# A nanobody against a putative pterin-4-alpha-carbinolamine dehydratase

Target, a putative bacterial pterin-4-alpha-carbinolamine dehydratase: MPETLNPQQFNDLDNWDVDEKGQKISRSFKFKDFKEAWAFMSKCADYAEKMDHHPEWSNVYNKVEVTLTTHDAGGLTQKDLHLAQAMNSFSG

Starting nanobody, numbered sequentially along the chain: QVQLVETGGGLVQPGGSLRLSCTASGFTLSDYYNTWYRQAPGKQRELVAVIWDKDGSQNYTDSVRGRFTISRDNTKNMVYLQMNSLKPEDTAVYYCNVPNDDSWGQGTQVTVSS

A model of the two together, with the target as the first chain:
Amino acid sequence: MPETLNPQQFNDLDNWDVDEKGQKISRSFKFKDFKEAWAFMSKCADYAEKMDHHPEWSNVYNKVEVTLTTHDAGGLTQKDLHLAQAMNSFSG
Amino acid sequence: QVQLVETGGGLVQPGGSLRLSCTASGFTLSDYYNTWYRQAPGKQRELVAVIWDKDGSQNYTDSVRGRFTISRDNTKNMVYLQMNSLKPEDTAVYYCNVPNDDSWGQGTQVTVSS
């Protein structure tokens, strides 16, 4: 059973918000245009698929809204942290 | 059985350089994207760099961009992390990994201290 992480373990994660219950993290990414947003999403999708951990997300034009949680654990795990870190590196 | 072994760590002064190596047994590293992570005492393991299997492109966390370079030598089945302009904040145990982060090696200690 994957171990859940508490909100303080996300203190060094730039630009992500932890929800009030400490069960989800979220970030809004904004790009120059749709093509850049889609390229970002495509890279994230490949990474997520290979780590077997997938985001809840949506896209409108140049904006990508991302929420990460581990449903099986009922909260946040290391997979949420690592995927968030990867997404940050892909947006830079 | 996938096994990854990290080497090349050590003690270095600020501004110095180190080159870390990752060797794999039981599989071919270039079939996967490869990552370096690091973990400082009391902190969560954080992503440092990714090298992509498809095109060899690279991504870095902001704190190391421009200073660290991830690379791969397919003939030796090795992945490297060249670390230049090292700072005390880079002190950590460094791990290499492949997709599905269930398997972690022992890592290699990097200590940046005057």

All structures and binding outcomes here are computed predictions, not measurements.

## CDR2 and CDR3

What does V50D do in the binder's CDR2?

Result: It underperforms the starting design in silico and is dropped. Val50 rests against target Tyr47, whereas the aspartate version yields no reliable pose. Burying a charge beside that aromatic ring is probably costly.

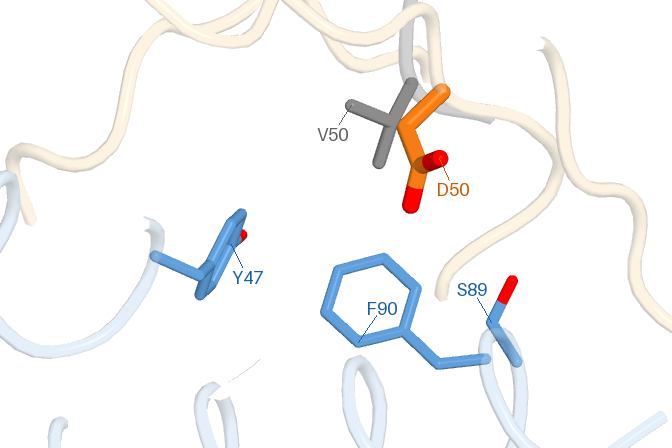
V50D near target Tyr47, Ser89 and Phe90, with the old side chain gray, the new one orange and target residues blue. The close-ups each come from a single predicted structure, whose polar contacts are dashed; the discussion ignores those that don't recur across predictions.

How does D53S, also in CDR2, compare?

Result: Predicted affinity holds level, and the starting design stays. Serine gives up the salt bridge from Asp53 to target Lys50. Packing around target Asp46 and Tyr47 rearranges, with gains that may offset the losses.

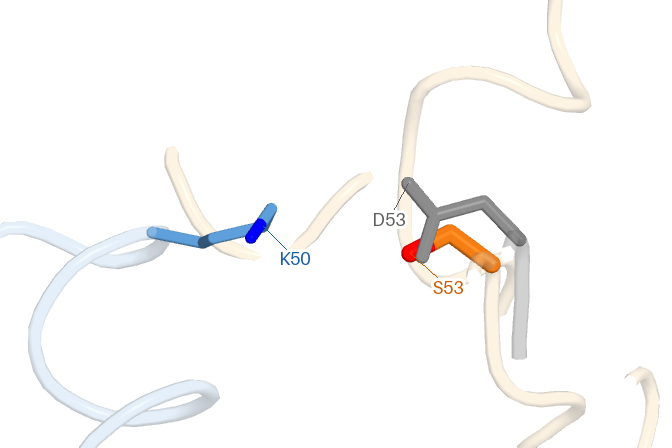
D53S beside target Lys50.

What follows from P99V in CDR3?

Result: The modelled interface improves, making this candidate the incumbent. Proline touches only target Lys50, while valine also reaches Tyr47 and Met51, a patch that seems to suit a branched hydrophobic side chain. Binder Tyr33 moves its hydrogen bond from the backbone of target Tyr47 to Asp46, and binder Trp52 loses its packing on Tyr47.

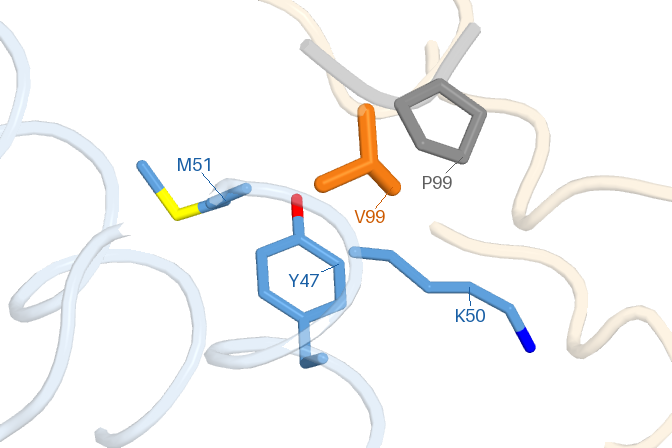
P99V with target Tyr47, Lys50 and Met51.

Does Q58T in CDR2 make a difference?

Result: Computed binding is essentially unchanged, so the substitution is not kept. Neither glutamine nor threonine makes a lasting contact with the target.

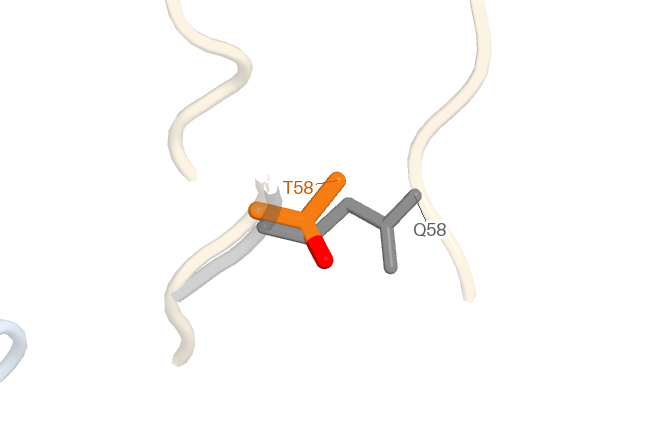
Q58T, with no target residue near enough to draw.

What happens with W52S in CDR2?

Result: Predicted affinity rises sharply, and this becomes the incumbent. By now Trp52 only grazes target Asp46, and serine has no stable contact. Binder Lys43 loses its salt bridge to target Asp12, and binder Asn59 its hydrogen bonds to target Lys43 and the Ser89 backbone. These losses do not explain the gain, though removing a bulky, little-used ring may let the loop sit more comfortably.

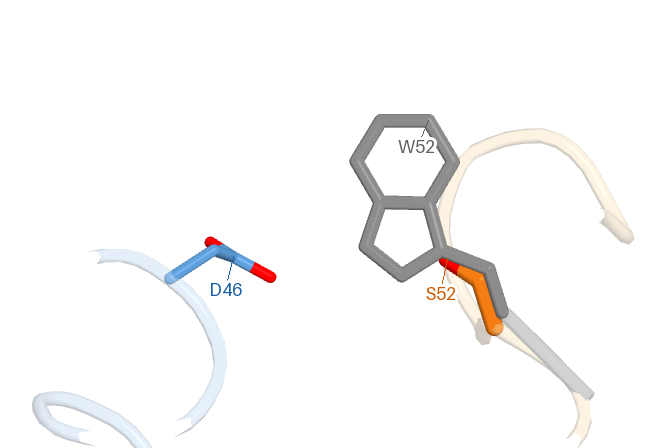
W52S next to target Asp46.

How does V99W fare in CDR3?

Result: Computed binding goes down steeply, and Val99 stays. Tryptophan keeps target Met51 and reaches His82 but leaves Tyr47 and Lys50. The ring seems too large for valine's place. Renewed contacts from binder Lys43 to target Asp12 and binder Trp104 to target His82 do not compensate.

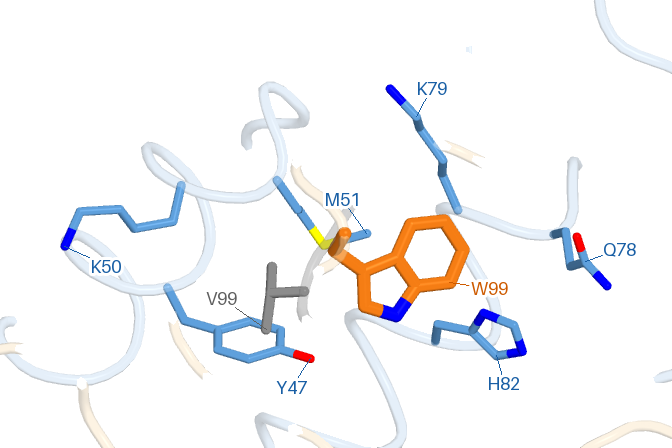
V99W among target Tyr47, Lys50, Met51, Gln78, Lys79 and His82.

What does Q58T do now that the binder carries Ser52?

Result: The modelled interface is again about as good as before, and the incumbent stands. Position 58 still has no steady hold on the target with either side chain.

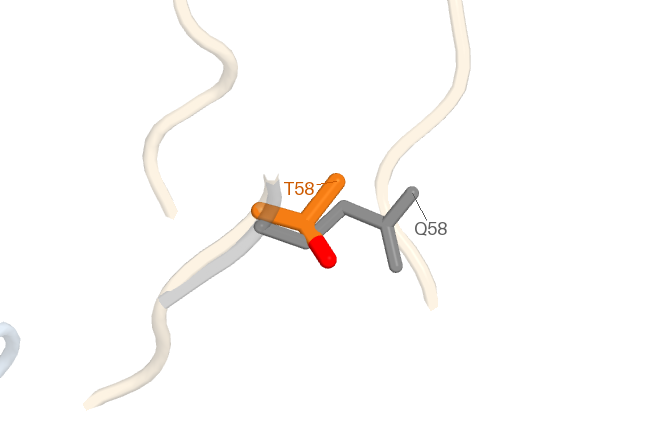
Q58T, with no target residue within drawing range.

What is the effect of D53A in CDR2?

Result: Predicted affinity falls, so Asp53 is retained. Alanine relieves a like-charge approach to target Asp46 but forfeits the salt bridge to target Lys50, and binder Lys54 loses its own bridge to Asp46. Since serine was tolerated in the starting design, polarity or the surrounding sequence may matter more than the charge itself.

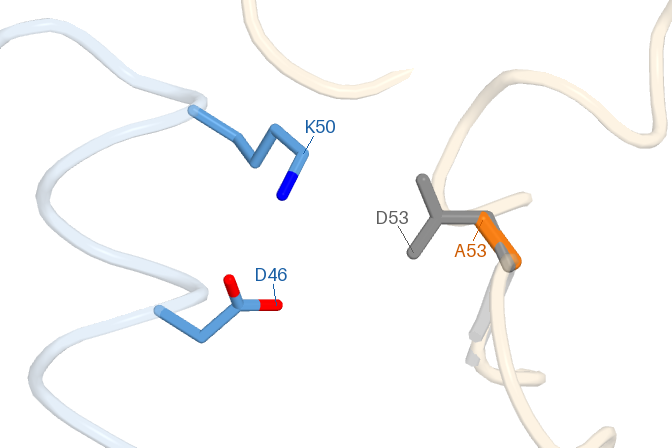
D53A with target Asp46 and Lys50.

And K54R, at the next position?

Result: It performs on a par with the incumbent in silico and is set aside. Arginine preserves the salt bridge to target Asp46, though not lysine's packing against it. Either positive side chain appears to serve.

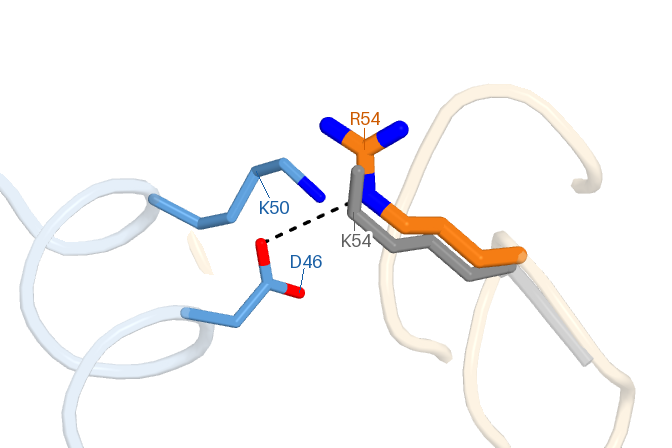
K54R near target Asp46 and Lys50.

What comes of N59I in CDR2?

Result: The modelled interface deteriorates badly, and Asn59 remains. Both side chains lie against target Ser89 and Phe90. Elsewhere, binder Arg65 loses target Gly92, while binder Lys43 regains its bridge to target Asp12. The contacts hardly account for so large a drop, but the site may prefer a polar amide to a branched hydrocarbon.

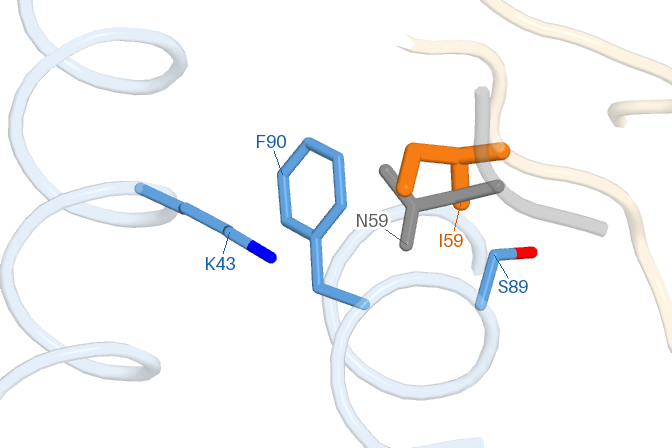
N59I with target Lys43, Ser89 and Phe90.

## CDR1

How does Y33H affect the design?

Result: Computed binding goes down, and the incumbent keeps Tyr33. Tyrosine hydrogen-bonds to target Asp46 and packs against Asp46, Tyr47 and Lys50. Histidine retains only Tyr47, probably because it is too short to span this stretch of helix.

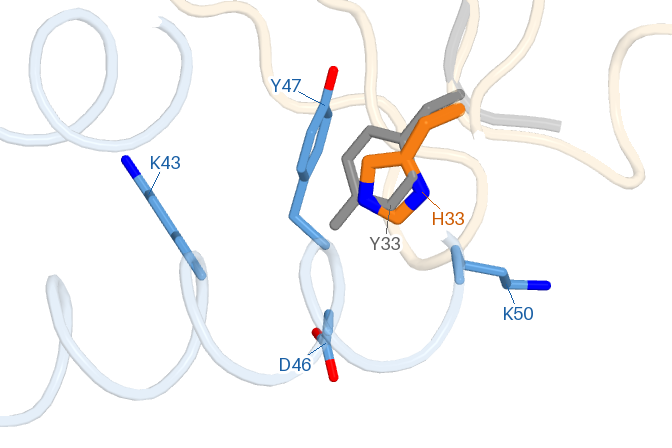
Y33H facing target Lys43, Asp46, Tyr47 and Lys50.

## CDR3 and the neighboring CDR2

What does the CDR3 pair V99L/D101N do?

Result: This candidate outperforms the incumbent in silico and replaces it. Leucine covers target Tyr47, Lys50 and Met51 as valine does, and position 101 has no consistent contact before or after. Binder Asn100 gains a hydrogen bond to the backbone of target Lys50. The loop may be better seated, but neither substitution can be credited alone.

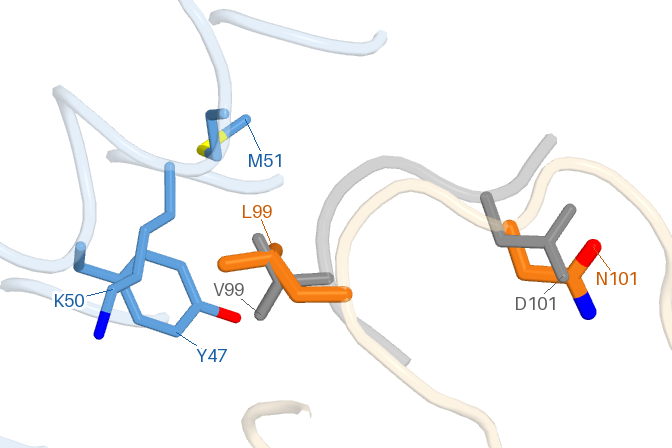
V99L/D101N with target Tyr47, Lys50 and Met51.

Where does L99Y lead?

Result: Predicted affinity falls a long way, so Leu99 stays. Tyrosine holds only target Met51, abandoning Tyr47 and Lys50. Binder Asn100 also loses Met51, and binder Lys43 slips off target Asp12. As with tryptophan, an aromatic ring seems to fit poorly here.

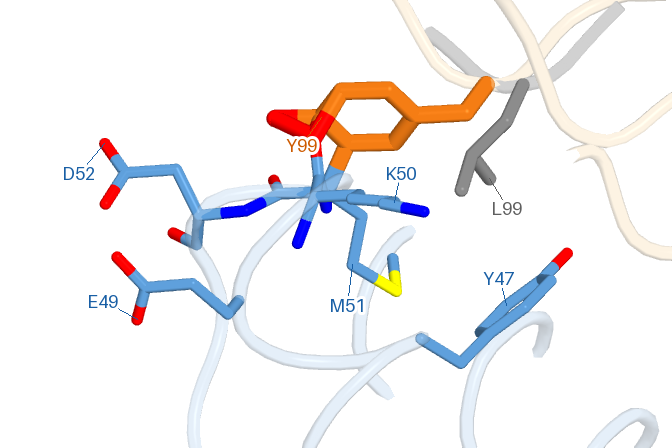
L99Y near target Tyr47, Glu49, Lys50, Met51 and Asp52.

What about L99M?

Result: It underperforms by a wide margin in silico and is discarded. Methionine touches the same target Tyr47, Lys50 and Met51 as leucine, so the contacts offer no explanation. Its flexible, unbranched chain may fill the space less snugly.

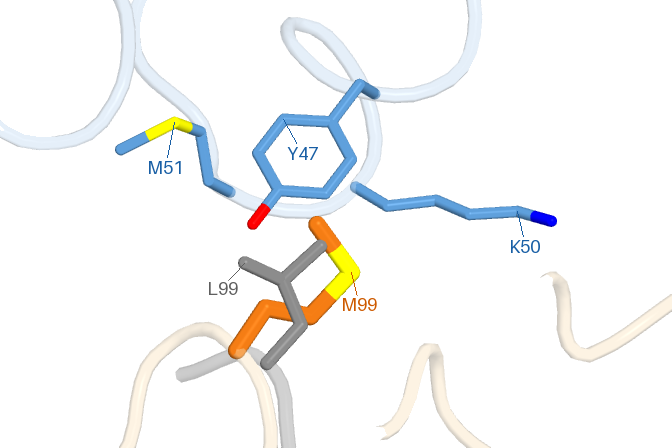
L99M against target Tyr47, Lys50 and Met51.

How does V50G play out in CDR2?

Result: Computed binding stays about the same, and Val50 is kept. Valine now only brushes target Tyr47, Ser89 and Phe90, and glycine makes no steady contact. Binder Tyr33 loses target Asp46, and binder Leu99 loses target Met51. Possibly in compensation, binder Gln44 packs on target Leu81, the binder's Leu47 backbone hydrogen-bonds to target Gln85, and binder Asn59 hydrogen-bonds to target Ser89.

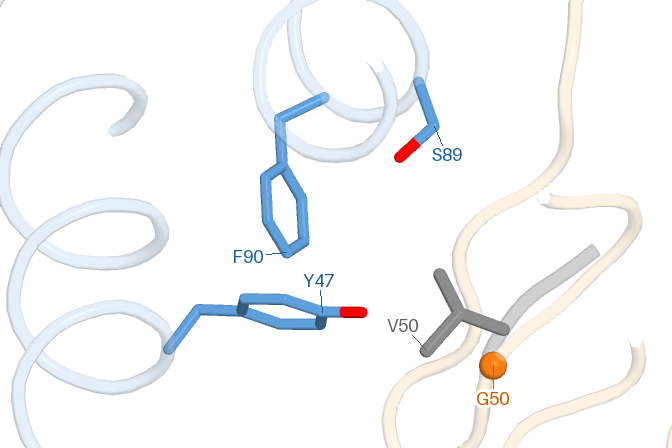
V50G near target Tyr47, Ser89 and Phe90.

What does N100Y change in CDR3?

Result: The modelled interface deteriorates, leaving the incumbent in place. Tyrosine keeps target Met51 and extends to Gln78, Lys79 and His82, but asparagine's hydrogen bond to the backbone of target Lys50 disappears. That bond may be worth more than the wider packing.

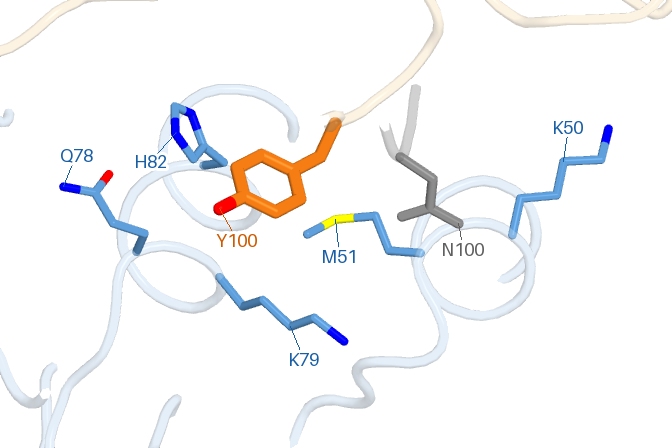
N100Y with target Lys50, Met51, Gln78, Lys79 and His82.

How does the CDR2 pair V50T/K54Y compare?

Result: Computed binding goes down drastically, and neither substitution is kept. In the incumbent, Val50 lightly touches target Tyr47, Ser89 and Phe90, and Lys54 just reaches target Lys50. The candidate cannot be placed with confidence, so its contacts are unknown. A hydroxyl near aromatic rings or a lost positive charge near target Asp46 could be responsible, but the effects cannot be separated.

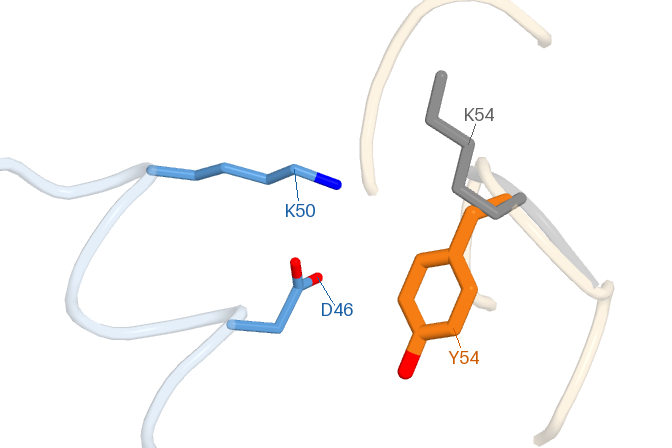
K54Y near target Asp46 and Lys50, with the candidate overlaid on the incumbent's pose.

What happens with N59R in CDR2?

Result: Predicted affinity falls heavily, and Asn59 is retained. Arginine still packs on target Ser89 and Phe90, but replaces the hydrogen bond to target Lys43 with a likely repulsion between positive charges. Binder Arg65 loses its hydrogen bond to the target's Ser89 backbone, while binder Gln44 gains target Leu81. Together with isoleucine, this suggests the site favors a small, neutral, polar side chain.

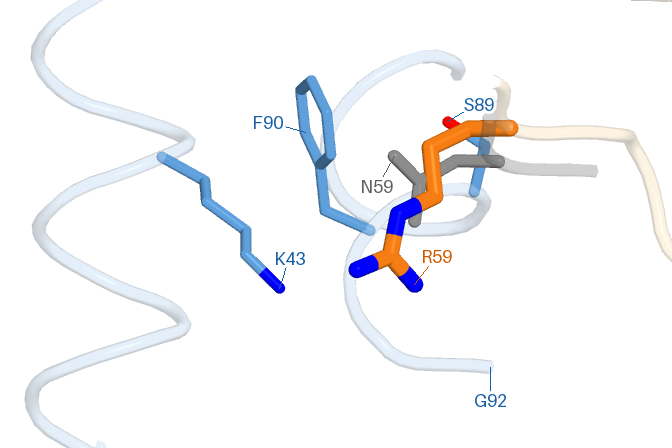
N59R among target Lys43, Ser89, Phe90 and Gly92.

## The whole interface

The best design carries W52S/P99L/D101N relative to the start and far outperforms it in silico, with a confidently predicted interface.

Final nanobody: QVQLVETGGGLVQPGGSLRLSCTASGFTLSDYYNTWYRQAPGKQRELVAVISDKDGSQNYTDSVRGRFTISRDNTKNMVYLQMNSLKPEDTAVYYCNVLNNDSWGQGTQVTVSS

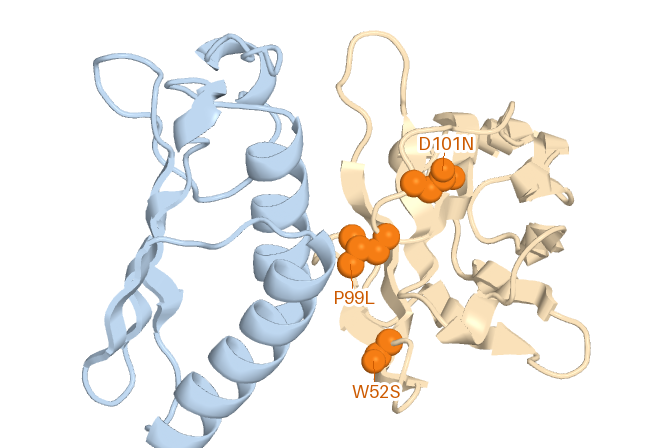
The final complex, with the target pale blue, the binder pale orange and the side chains that differ from the start as orange spheres.

The predictions favor a binder that covers the target's helical Asp46, Tyr47, Lys50 and Met51. Binder position 99 does best with a branched aliphatic residue, valine or leucine. Beside it, Asn100 supplies a hydrogen bond to the target backbone, and Tyr33 spans the helix better than histidine. In CDR2, the models favor a small residue at 52, a polar one at 53 near target Lys50, and asparagine at 59 against target Lys43, Ser89 and Phe90. Lysine and arginine are comparable at 54, and threonine at 58 changes little.

The binder's framework provides the rest: Tyr37 meets target His82, Arg45 and Leu47 engage target Gln85, and Arg65 reaches target Ser89 and Gly92. Binder Lys43 and Gln44 touch target Asp12 and Gln9. These positions were never varied, so their preferences are untested.

The predictions argue against aromatics or methionine at binder position 99, tyrosine at 100, tryptophan at 52, alanine at 53, isoleucine or arginine at 59, aspartate at 50, and the V50T/K54Y pair. On this target, they appear to reward compact, well-fitted side chains over added bulk.